Designing a minibinder for L-2,4-diaminobutyric acid acetyltransferase

The target is a gammaproteobacterial L-2,4-diaminobutyric acid acetyltransferase, with this sequence: MSQHRDFILRPPVMEDAARMWRFVIDSKTLDPNSPYCYLVLCRHFTDTCVIAEAENALAGFIAGYRPPGAQNTVVVWQMGTGAPHRRRGLGLAMLGELLRREECREVSYLEATVTPSNPASRAMLTALARELKADYVASTGFEASLFPKERPHEPERLFRIGPFPRVL

The starting design is a minibinder of 68 residues: MKKEFKFKGDDPLVEAVFSLIDYLMANGLTEEEADKLLEEYSKATDKEEKESFLKALKKVAEEVAKKQ

Predicted complex (target, then binder):
Amino acid sequence: MSQHRDFILRPPVMEDAARMWRFVIDSKTLDPNSPYCYLVLCRHFTDTCVIAEAENALAGFIAGYRPPGAQNTVVVWQMGTGAPHRRRGLGLAMLGELLRREECREVSYLEATVTPSNPASRAMLTALARELKADYVASTGFEASLFPKERPHEPERLFRIGPFPRVL
Amino acid sequence: MKKEFKFKGDDPLVEAVFSLIDYLMANGLTEEEADKLLEEYSKATDKEEKESFLKALKKVAEEVAKKQ
């Protein structure tokens, strides 16, 4: 699926925090966070977050960061695409935009966690690995037992793609 | 110590393997059992071993589906 010229891909600004929060709440599928979480992201992590817009509406986003002490790695913490824009290559387009950022110039690994009930996210990660011509490692991320017993959660499996050369 | 399983980015069979394991986990397979299956697949070094593993895994999934 090719990138559509109708999407604008950019870093967030502070005003995007409420829109990201609303997007997550309206999705009914992404794990909700406080609005405060998105304000922190938009204040301090703009260089590793991506906003996708179509016709002035939020079409999707990536929330990511580079772990302290592991500067060769970018973590995709949360990622979403709106239902009208799915299957149009937006996910891969946002991931490509993220990896092309100047902040990511030293990044050679991308990490994300995926639950068993979310094969679409895993398929996107394996498609990215194929596009980058990079191998990947699957490993234990967060076992189900680490989540509070009163709020059961599937295990999160960690996927680490790399090494890959700098994406231009 | 947590286990790691390595995969080639261009392996044409890996997505089918993951999809079948995801299906089995939704139908009772444990995390430990899933890890053992991934370990076995990741250790397969040639195409014939990988295809044999996929065939066996498909049969297990078919048996689970018949009991639905």

The site spans a target helix carrying R122, A123 and T126, an exposed strand from Y136 to T140, a neighboring strand carrying R157 and F159, and nearby loops that include P116 and D135. The binder pairs a short strand with the target's exposed one and lays two helices alongside. All structures and outcomes here come from computer prediction, and none has been measured.

What happens with F to A at position 5 and F to L at position 18?

Result: The variant ranks worse than the starting design. Binder F5 makes a backbone hydrogen bond with target A138, while F18, in the first helix, rests against target R122 and F159. With both rings gone, the binder cannot be placed reliably. Lost hydrophobic bulk is a plausible cause, but the two effects cannot be separated.

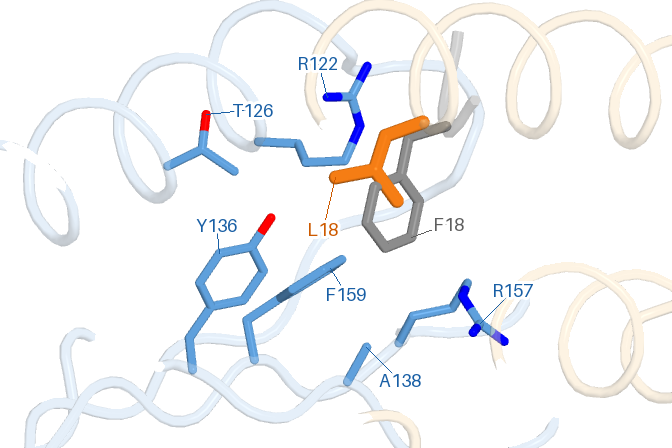
F to L at position 18 near target R122, Y136 and F159, with the old side chain gray, the new one orange and target residues blue. The close-ups each come from a single predicted structure, whose polar contacts are dashed; the discussion ignores those that don't recur across predictions.

What does D to N at position 35 do?

Result: Predicted affinity is about unchanged, so the starting design remains the best design so far. In the binder's second helix, D35 forms a salt bridge with target R157. The neutral N35 hydrogen bonds to the same arginine, which suggests that a polar partner is enough here.

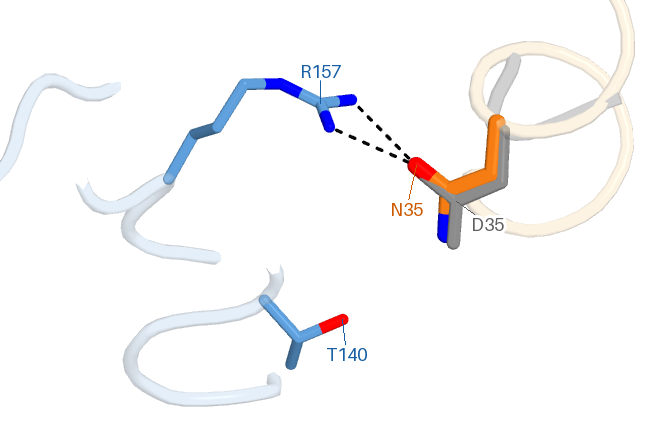
D to N at position 35, with target T140 and R157.

How about E to G at position 4 with F to L at position 18?

Result: The calculation disfavors this pair. Binder E4 lies against target V137 and S139, and F18 against R122 and F159, but the variant has no dependable docking arrangement. Glycine removes a side chain and may loosen the approach to the strand. F to L has now appeared in two lower-ranked variants, which casts suspicion on it without isolating it.

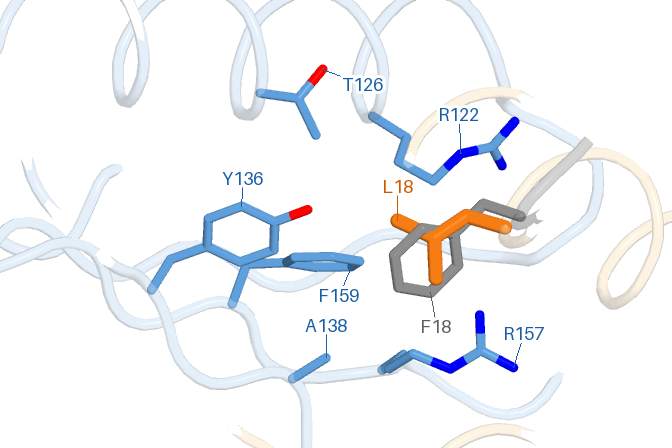
F to L at position 18, among target R122, T126, Y136 and F159.

What comes of M to I at position 25?

Result: The ranking hardly moves, and M25 stays. In the binder's first helix, methionine and isoleucine both touch target P116. The proline ring apparently accepts either a flexible or a branched hydrophobic neighbor.

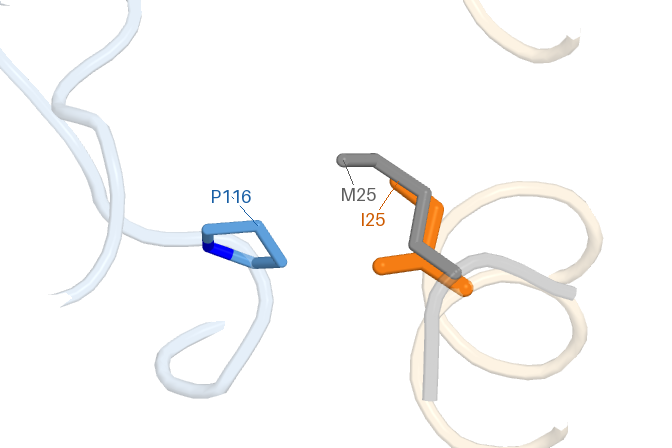
M to I at position 25, beside target P116.

How does K to Y at position 8 fare?

Result: Predicted affinity decreases sharply. K8, in the loop after the binder's strand, forms a salt bridge with target D135. With tyrosine there, the prediction no longer settles on a bound position. A neutral, bulky ring cannot supply that charge pairing, which probably helps anchor the end of the strand.

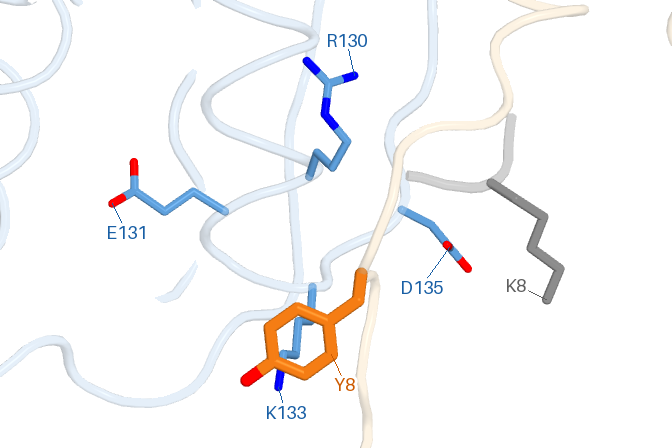
K to Y at position 8, laid onto the earlier design's pose, near target R130, K133 and D135.

What about E to L at position 15 and E to M at position 31?

Result: The variant ranks about level with the best design so far and is not kept. Binder L15 retains the glutamate's contact with target A123 but cannot hydrogen bond to T126. In the second helix, M31 retains contact with target P155 and also reaches R157. Together, these trades of charge for hydrophobic surface bring no clear gain.

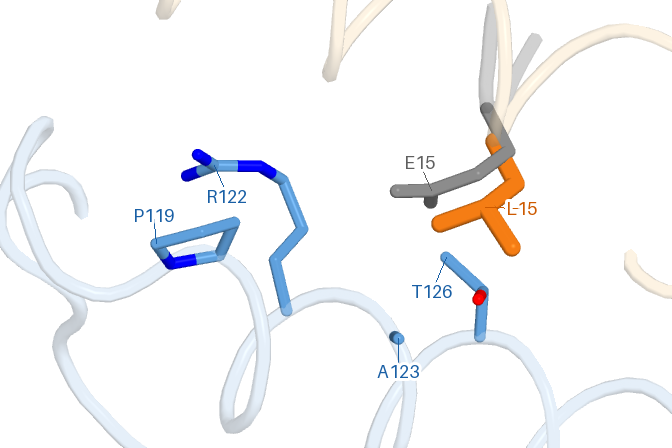
E to L at position 15, with target R122, A123 and T126.

What follows from E to H at position 15?

Result: The calculation shows no real preference, so E15 stays. Like glutamate, the binder's histidine touches target A123 and hydrogen bonds to T126, and it also leans against that threonine. A negative charge seems unnecessary at this spot on the target helix.

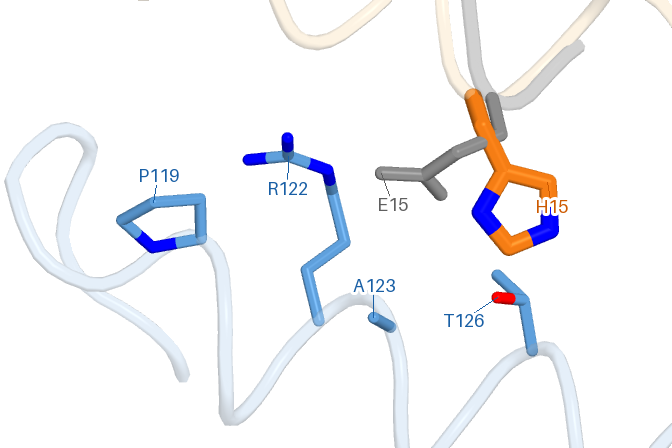
E to H at position 15, with target P119, A123 and T126.

What happens with E to R at position 4 and F to R at position 5?

Result: These replacements are expected to reduce affinity. Originally, binder E4 touches target V137 and S139, and F5 pairs with A138. The variant's placement is too uncertain to assign contacts. Arginine could make the same backbone bond as phenylalanine, so any harm at position 5 would presumably come from the side chain.

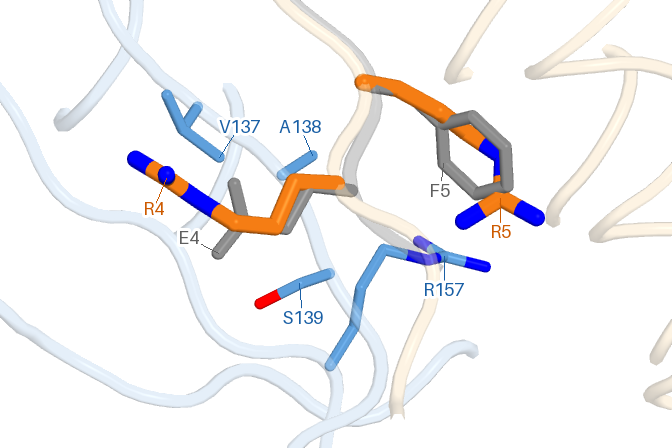
E to R at position 4 and F to R at position 5, near target V137, A138, S139 and R157.

And E to R at position 4 alone?

Result: Predicted affinity holds about steady, and the replacement is not kept. Binder R4 covers target V137 and S139 as glutamate does, and binder K6 gains contact with D135 and V137. Since this charge reversal is tolerated, F to R at position 5 is the likelier cause of the previous decline, at least in that combination.

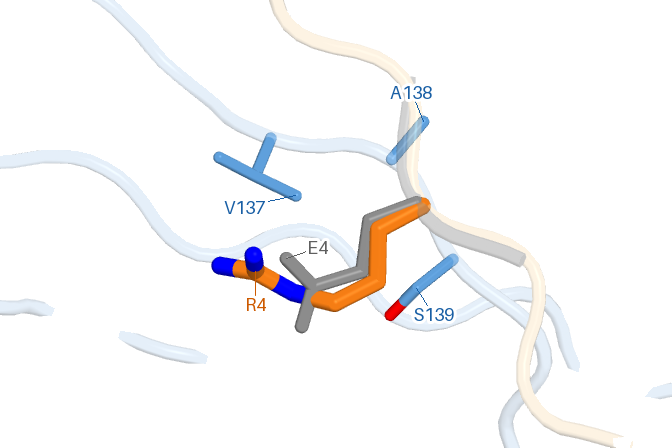
E to R at position 4, beside target V137, A138 and S139.

What does E to L at position 15 do on its own?

Result: It ranks much the same, leaving the starting design in place. Binder L15 touches target A123 and gives up the hydrogen bond to T126, while binder E31 picks up contact with target E143. With glutamate, histidine and leucine all ranking alike, that hydrogen bond looks dispensable.

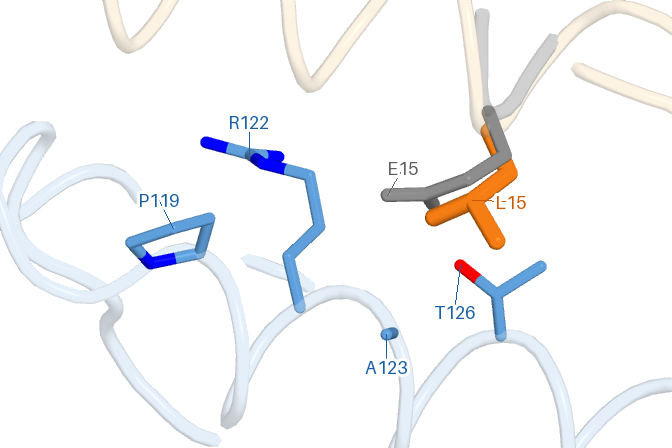
E to L at position 15, facing target A123 and T126.

How do S to N at position 19 and A to Q at position 26 fare?

Result: Predicted affinity increases, and this variant becomes the best design so far. Both positions lie in the binder's first helix. N19 preserves the serine's hydrogen bond to target R122. Where A26 has no consistent contact, the longer Q26 reaches target P116 and S117 and hydrogen bonds to the P116 backbone. That added reach is an appealing explanation, although neither replacement is tested alone.

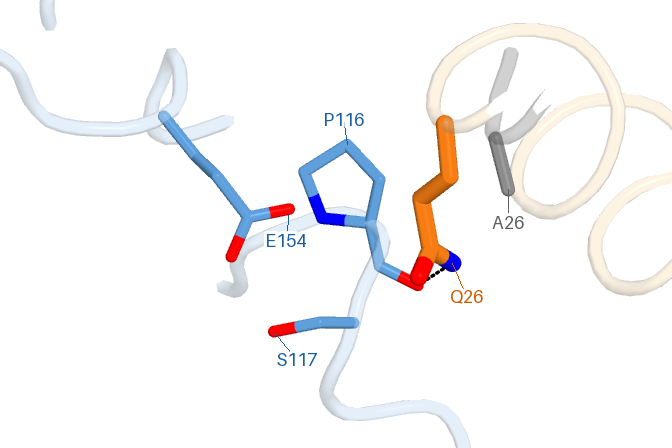
A to Q at position 26, with target P116, S117 and E154.

What comes of K to E at position 8 with E to D at position 15?

Result: The variant ranks far worse than the best design so far. In that design, binder K8 forms its salt bridge with target D135 and E15 touches A123. The variant yields no trustworthy complex. Glutamate at position 8 would face a like charge, and the earlier tyrosine result also points to this position, but the shorter D15 may contribute.

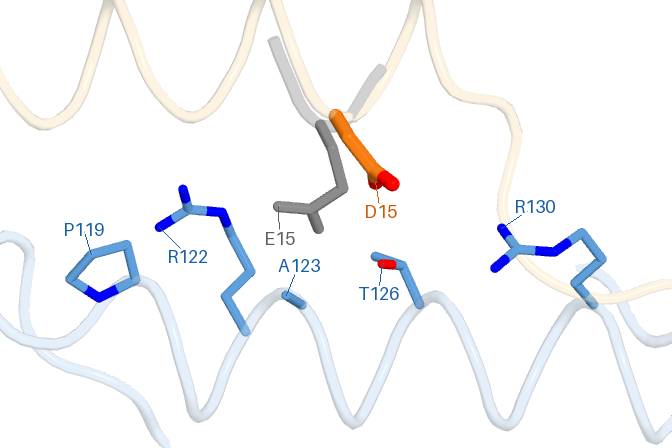
E to D at position 15, laid onto the earlier design's pose, near target R122, A123 and T126.

What about F to W at position 7?

Result: The calculation strongly disfavors it. F7, on the binder's strand, makes a backbone hydrogen bond with target Y136 and nestles against Y136 and A138. With tryptophan, the binding arrangement becomes uncertain. The larger ring probably does not fit this space without disturbing the strand pairing.

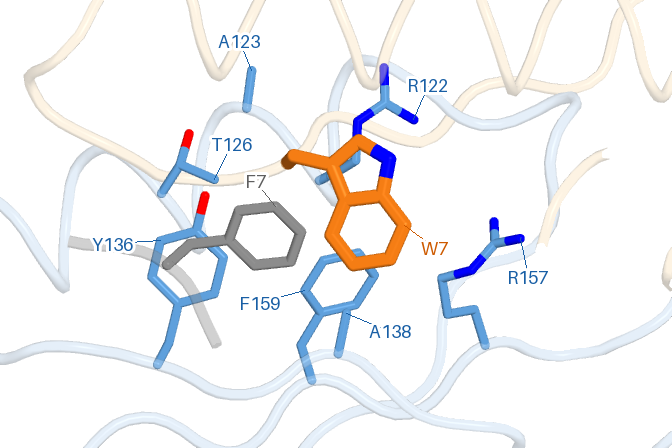
F to W at position 7, laid onto the earlier design's pose, among target T126, Y136, A138 and F159.

What follows from M to Q at position 1 and L to T at position 38?

Result: Predicted affinity decreases steeply. Binder M1 only grazes target T140, and L38, in the second helix, only brushes R157, yet the variant cannot be docked with confidence. Such light contacts do not explain the drop. Threonine is a poorer helix former and might unsettle the binder's fold, but neither replacement is isolated.

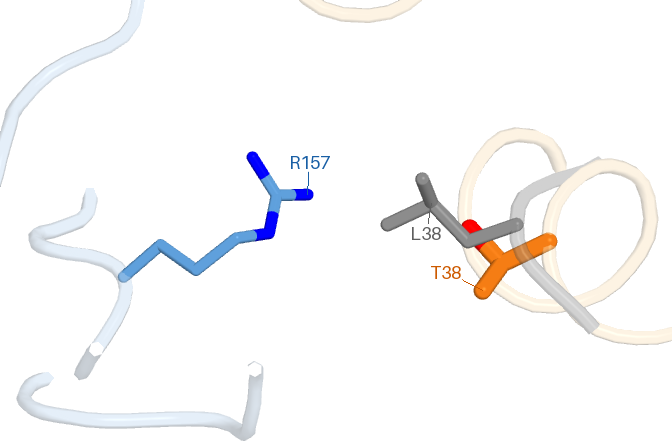
L to T at position 38, laid onto the earlier design's pose, with target R157.

How does G to P at position 9 fare?

Result: It ranks far better and is carried forward in the new best design so far. In the binder's loop, G9 makes a backbone hydrogen bond to target D135. P9 loses that bond but sets its ring against target A129, K133, A134 and D135. Binder K6 also gains contact with V137, while F7 loses contact with A138. Proline likely fills space that glycine leaves empty, and it may stiffen the loop holding K8.

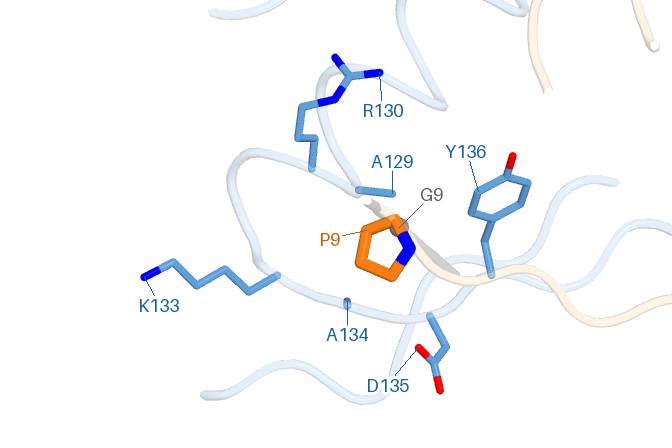
G to P at position 9, with target A129, K133, A134 and D135.

What does A to E at position 34 do?

Result: The replacement is expected to enhance affinity, and it is kept. In the binder's second helix, A34 scarcely reaches target R157, whereas E34 forms a salt bridge with it beside D35. Binder F18 gains contact with target T126 and Y136, while E4 loses S139 and K6 loses D135 and V137. The new charge pairing is the simplest explanation, though these shifts may also matter.

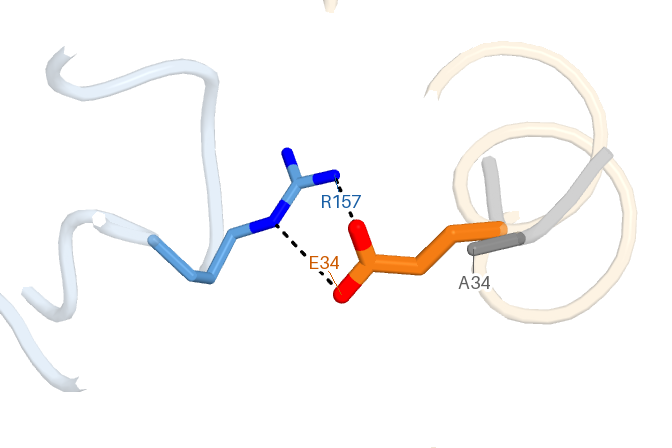
A to E at position 34, beside target R157.

The best design overall ranks far better than the start and has a confidently predicted interface. It carries G to P at position 9, S to N at position 19, A to Q at position 26 and A to E at position 34.

Its sequence is: MKKEFKFKPDDPLVEAVFNLIDYLMQNGLTEEEEDKLLEEYSKATDKEEKESFLKALKKVAEEVAKKQ

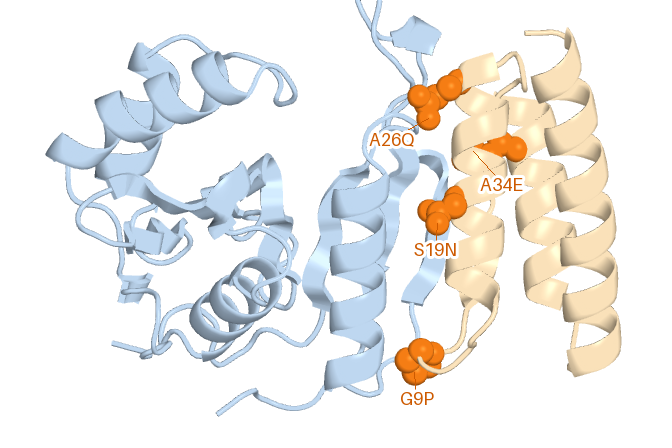
The whole final complex, with the target pale blue, the binder pale orange and the side chains that differ from the start as orange spheres.

For this target, the predictions favor a binder strand paired with target Y136 and A138, followed by a loop that offers lysine at position 8 to D135 and proline at position 9 to the patch around A129 and A134. Phenylalanine suits binder position 7 and is the safer choice at 5 and 18, although the evidence for those two comes from combined replacements.

On the binder's helices, the favored design meets target R122 with E15, N19 and D22, reaches the P116 backbone with Q26, and meets R157 with E34 and D35. There is some freedom to use arginine at 4, leucine or histidine at 15, isoleucine at 25 or asparagine at 35. The calculations argue against enlarging the ring at 7 or giving up the positive charge at 8, and they counsel caution about replacing M1 and L38 together with polar residues.